A binder for this PAS domain-containing protein from Steroidobacteraceae faces a chemically mixed surface. Aromatic and aliphatic side chains lie among charged ones on a set of strands, with a helix and loops alongside, so the binder has to cover nonpolar patches without leaving polar groups buried and unpaired.

Target sequence: MVNDLADPRPVYIIDARDRIVFVNPAWSRFMAPARGHGPGLSEVLGRPIWNRIPEGVVRQLWELLYARVRAAGGSVFVPTRADRVDERRLIDIELTPLADGSIRHVCEPVWSEARPAVALLDPAYPRDERSLRCCMWCRRIQVRLGAWEEIEDAQQTLAIAAESSLPRLEPGACSTCKQSLLKTFPARVA

The starting design, a helical minibinder of 63 residues: GLEEEIEELRERIKELNERYGSEGLQKLHKAGNLEKFFEVLDAMKNAEYRLKMALKERERRRQ

A model of the two together, with the target as the first chain:
């Protein structure tokens, strides 16, 4: 069995009360922004994971997934875009329940691709009062009711150009990803 | 039996990777064909998991 501490994939574990009780070095590197520092261990360990998952539909979906994983006793996989400003990244997060009610998360890389930096994803770029909803699983931007586009296409559709400030990105769930998550059940082997 | 299941799973994983692979999954996701993307990825993960479990069972039987 591979040691979680030495695993090259990001690993983190929450306890039965949803507090983060373990992160490995790969997780720390993965959470770091392209420039600057990631969160320190004291900001993470012992704290509820909900401090890092905004209130609303996104949190409700994660709560549902955790409840299902704990109740069924099997693993689920949650494909998730985890882009950086200059890199498209898709990971598949494996959620595995542990006997003590903890849940292990292992982030398996699926694909990645370099791209020109996208200012809309840069947390250091100034923001104004406008907001755009961003699906937290596929990373698409809502350009109108029921229409979600890749961020580069959304910038064209919404006529977002180089500006002194940009809209804020608010977390959301597009209908396709929401339905996929609602249908997710733990996998079992006979 | 168990050896037949292992070989069948290896063949299925090989077929899925030849047909899609990471580049195929990327293409589906970028085109917005998310329903197919989820279907393919789930099939790959299920086959990989079942192979892992079958290999563990084979090792257990050899003890």

All structures and changes in binding described here come from computation, not measurement. Each round mutates the current lead, the best design so far, and is judged against it.

## Round 1: F38W

Once F38W is in place, the binder is predicted to hold the target far more tightly. Both rings, on binder helix 3, rest against target P79, C177 and S180, but tryptophan trades T176 for L181, plausibly filling the space between strand and helix better. Elsewhere, binder Y49 meets target S75 and F77, and binder K52 pairs with target E94. F38W is carried forward.

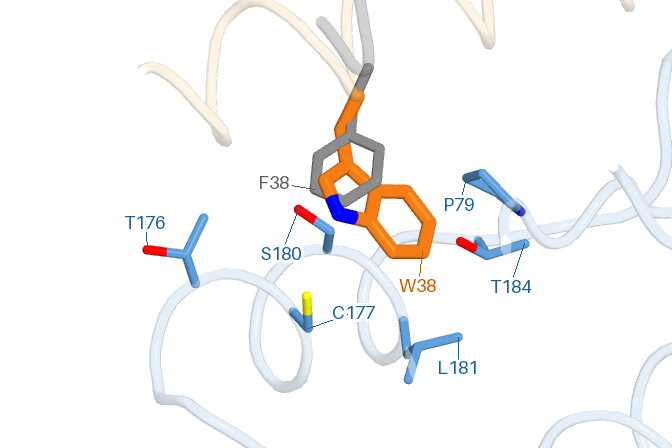
F38W, with the old side chain gray, the new one orange, and target P79, T176, C177, S180 and L181 blue. Throughout, dashed lines are the polar contacts of just the one model drawn; a bond that most other predictions lack is treated as absent in the text.

## Round 2: L34R

The predicted binding outlook for L34R is strongly negative. Leucine nestles against target C138, R140 and T176, whereas the arginine variant cannot be placed reliably on the target. A long, positive side chain probably suits neither a snug site nor the neighboring R140. Leucine stays.

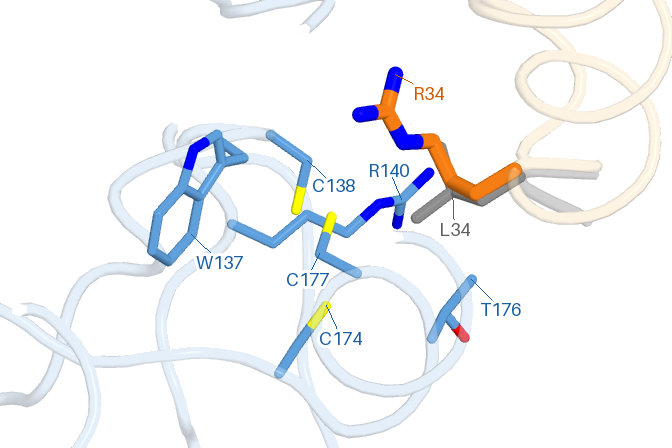
L34R beside target C138, R140 and T176.

## Round 3: L25H

Carrying L25H, the modelled complex appears far less stable than that of the current lead. This helix 2 leucine only grazes target V110 and W111, yet histidine leaves no trustworthy bound arrangement. Such light contact does not explain the loss, though leucine may support the binder's own fold. The mutation is dropped.

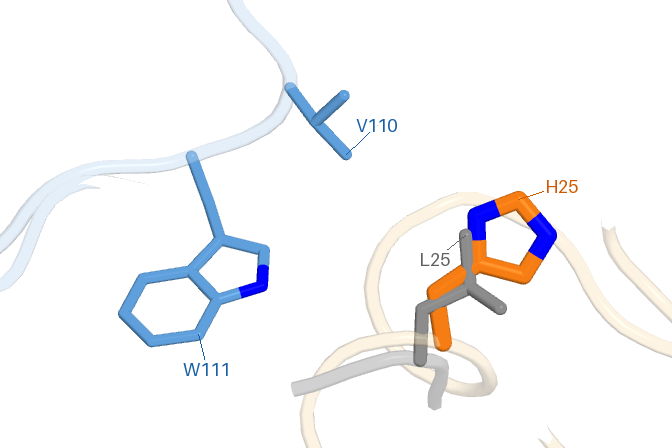
L25H near target V110 and W111.

## Round 4: K52R

All told, the K52R variant is predicted to bind more strongly. Lysine and arginine each form a salt bridge with target E94, so the partner is unchanged. Arginine's broad guanidinium group may offer the carboxylate better hydrogen-bond geometry. K52R joins the current lead.

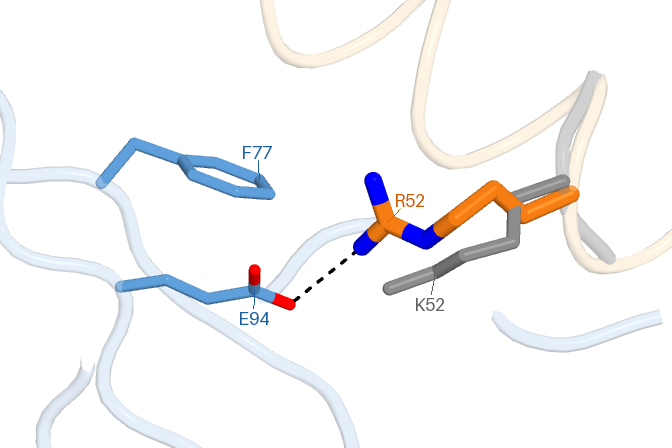
K52R with target F77 and E94.

## Round 5: L34F and E35G

After L34F and E35G, the binder is expected to show a large loss in affinity. Phenylalanine keeps leucine's contacts with target C138 and T176 and adds R140, while position 35 still only skims T176. Binder N46 reaches target A187, but binder H29 loses its contact with target C138 and its backbone hydrogen bond with R140. The ring may crowd H29, or glycine may weaken helix 3; the pair cannot separate these effects. Neither is kept.

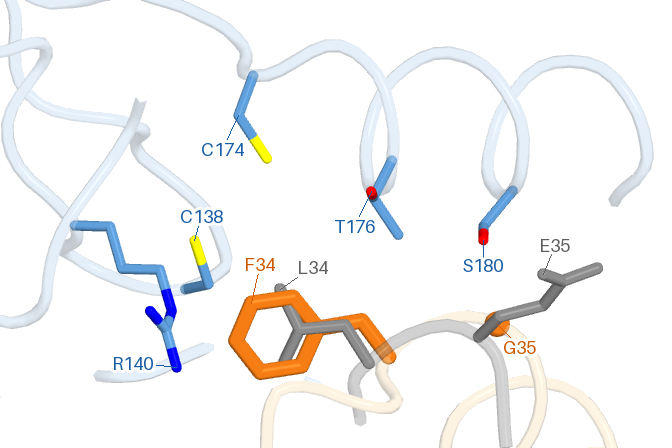
L34F and E35G facing target C138, R140 and T176.

## Round 6: L41V

In the prediction, the L41V variant seems to bind about as strongly as the current lead. Leucine touches target P79, D92 and V110, while the shorter valine reaches only P79, and binder H29 slips off target L90. Those lost contacts apparently contribute little. The lead is unchanged.

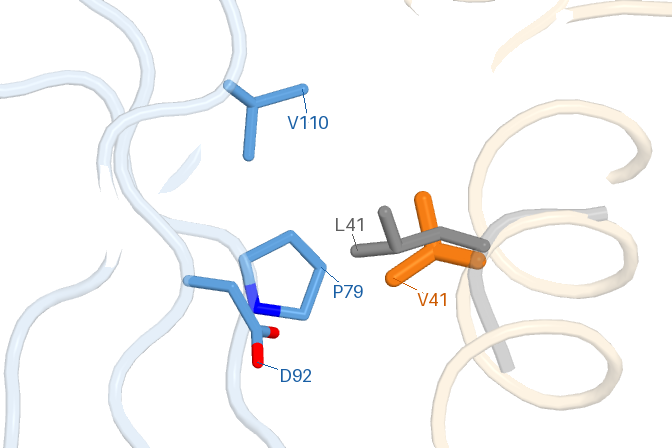
L41V with target P79, D92 and V110.

## Round 7: K30Y and N46H

Once K30Y and N46H are introduced, predicted binding remains much as before. Lysine pairs with target E113 but sits near the positive R88; tyrosine hydrogen-bonds to E113 and leans on R88 and E150. Histidine firms up asparagine's faint contact with target F77 and A187. The added packing may merely offset the lost salt bridge, and neither mutation is retained.

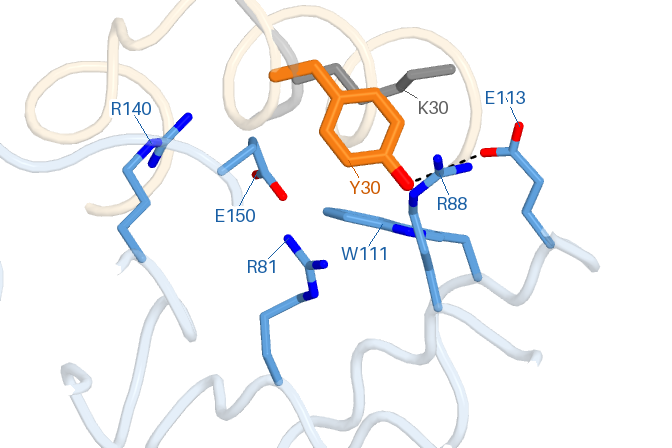
K30Y among target R88, W111, E113 and E150.

## Round 8: S22W

For S22W, the computed binding outlook is negative. Serine lies at the fringe of target V110 and W111. Tryptophan settles against W111, while binder H29 loses target L90. That loss was tolerated in round 6, so the contacts offer no clear cause, though the indole may be too bulky here. The mutation is set aside.

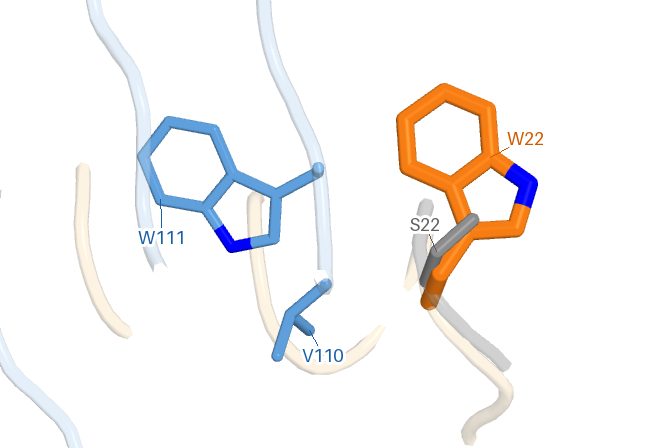
S22W next to target V110 and W111.

## Round 9: W38P

With W38P, the modelled complex appears far less stable. Tryptophan spans target P79, C177, S180 and L181, whereas the proline variant finds no dependable binding position. Proline removes the large ring and lacks the backbone NH that a helix needs, so it probably harms both packing and fold. Tryptophan stays.

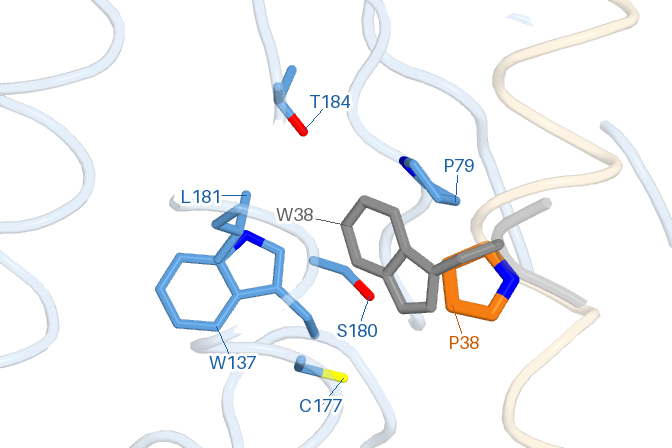
W38P, laid onto the earlier design's pose, with target P79, C177, S180 and L181.

## Round 10: K30Y

Overall, K30Y alone is predicted to make little difference to binding. Tyrosine replaces the salt bridge to target E113 with hydrogen bonds to E113 and W111, and lies against R88 without charge repulsion. As in round 7, binder L25 and F37 gain contact with target W111. The matching outcomes suggest that N46H also matters little. The lead keeps lysine.

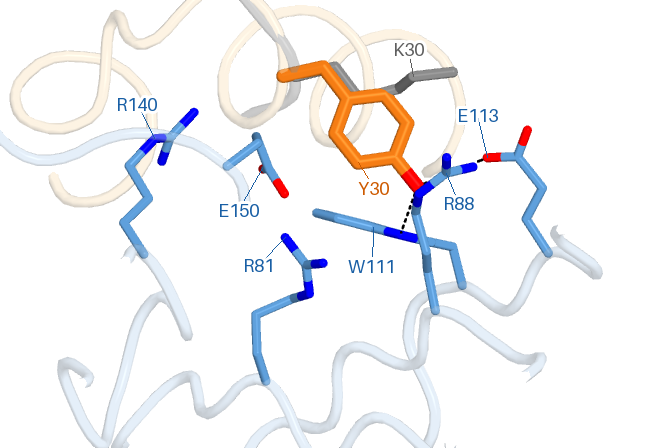
K30Y with target R88, W111 and E113.

## Round 11: S22V and L41H

After S22V and L41H, the binder is expected to gain affinity over the current lead. Valine sits against target V110 and W111, which serine only brushed. Histidine keeps target P79, exchanges V110 for F77, and hydrogen-bonds to D92, as leucine's side chain cannot. A compact nonpolar group and a partner for the carboxylate could each help, but neither is tested alone. Both are carried forward.

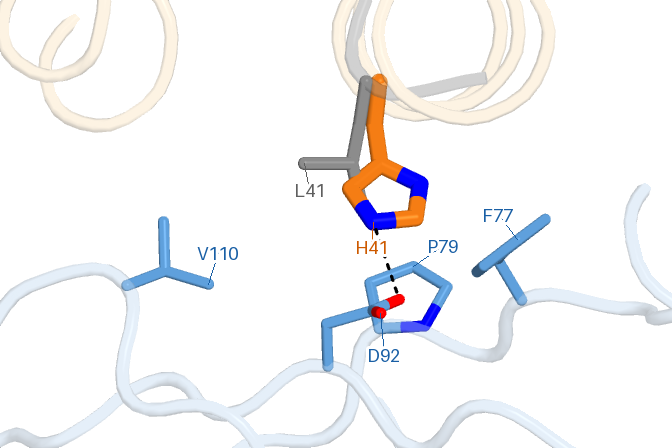
L41H with target F77, P79, D92 and V110.

## Round 12: K45S

The K45S variant seems, by computation, to bind about as strongly as the current lead. Lysine lies along target F77 and D92. Serine still touches F77 and hydrogen-bonds to D92, which binder H41 now also presses against. A long, positive side chain appears dispensable here, but the lead is unchanged.

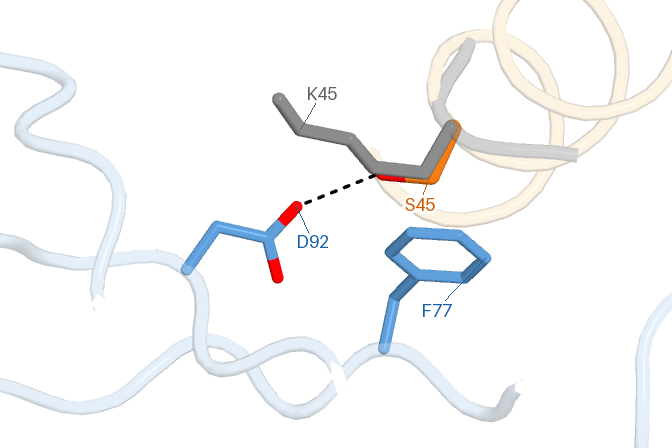
K45S beside target F77 and D92.

## Round 13: W38L

Once W38L is made, the binder is predicted to hold the target more loosely. Leucine retains target S180 but gives up P79, C177 and L181. Since leucine is nonpolar and favors helices, the loss suggests that this site needs the reach of a broad ring. Tryptophan is retained.

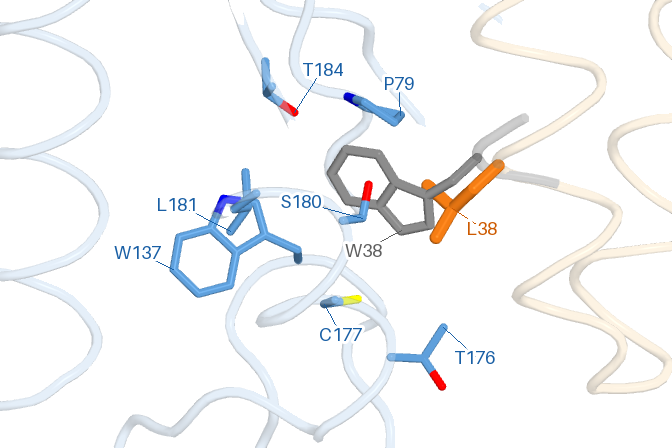
W38L facing target P79, C177, S180 and L181.

## Round 14: F37V and D42Y

The predicted binding outlook for F37V with D42Y is negative. Phenylalanine covers target P79 and L90, while valine makes no lasting contact. Aspartate scarcely meets target F77, and tyrosine hydrogen-bonds to the backbone of target F185. Binder H29 regains target L90 but loses C138 and R140. Removing the phenyl ring is a plausible cause, although D42Y may share the responsibility. Both are dropped.

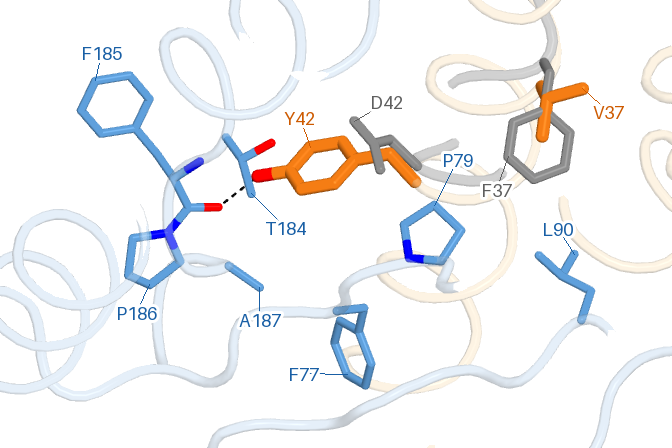
F37V and D42Y with target F77, P79, L90 and F185.

## Round 15: K30R

Carrying K30R, the modelled complex appears about as stable as that of the current lead. Arginine preserves the salt bridge to target E113 and adds another to E150, contact with R88 and W111, and a backbone hydrogen bond with R140. Continued repulsion from R88 and the cost of shedding water may limit the benefit. Lysine stays.

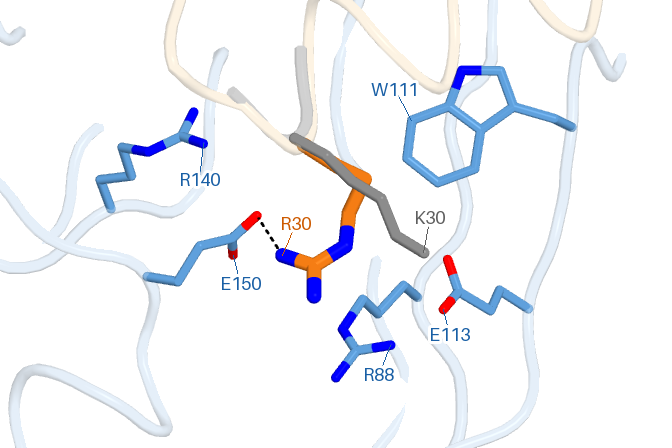
K30R among target R88, W111, E113, R140 and E150.

## Round 16: Q26K

On balance, the Q26K variant is predicted to bind much the same. Both side chains rest on target W111, and a hydrogen bond to E113 becomes a salt bridge. Binder K30 also gains a backbone hydrogen bond with target R140. A neutral donor apparently serves E113 as well as a charged one, and glutamine remains.

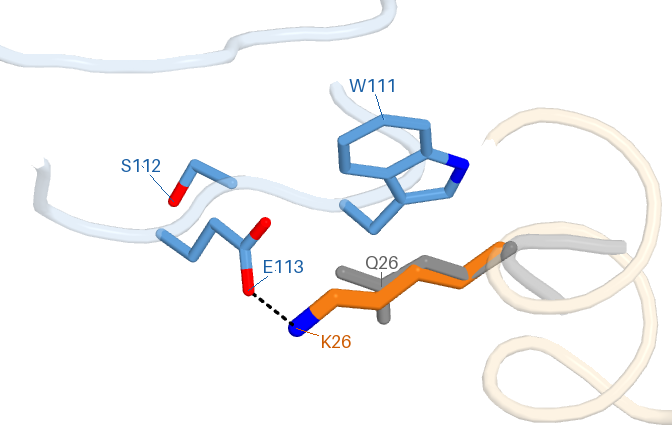
Q26K beside target W111 and E113.

## The final design

The best design is the lead from round 11, which carries S22V, F38W, L41H and K52R. It is predicted to bind far more strongly than the start, with a confidently modelled interface.

Final sequence: GLEEEIEELRERIKELNERYGVEGLQKLHKAGNLEKFWEVHDAMKNAEYRLRMALKERERRRQ

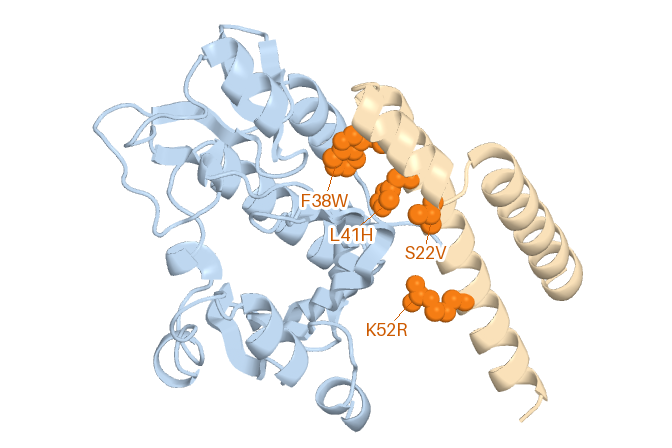
The final complex, with the target pale blue, the binder pale orange, and side chains that differ from the start as orange spheres.

The predictions favor a nonpolar center on binder helix 3. Position 38 does best with tryptophan, reaching from target P79 to L181. Beside it, they favor leucine at 34 and probably phenylalanine at 37. On helix 2, they favor keeping L25. Binder H29 is never mutated, but its loss of target C138 and R140 accompanies poorer predicted binding.

Around this center, the predictions favor arginine at binder position 52, opposite target E94, and the combination of valine at 22, against target V110 and W111, with histidine at 41, bonded to target D92. Binder positions 26, 30, 45 and 46 tolerate the hydrogen-bonding alternatives tried, and extra contacts there bring no clear predicted gain.

The choices to avoid, on these predictions, are proline or a smaller side chain at 38, arginine at 34, histidine at 25, tryptophan at 22, and the pairings of L34F with E35G and F37V with D42Y.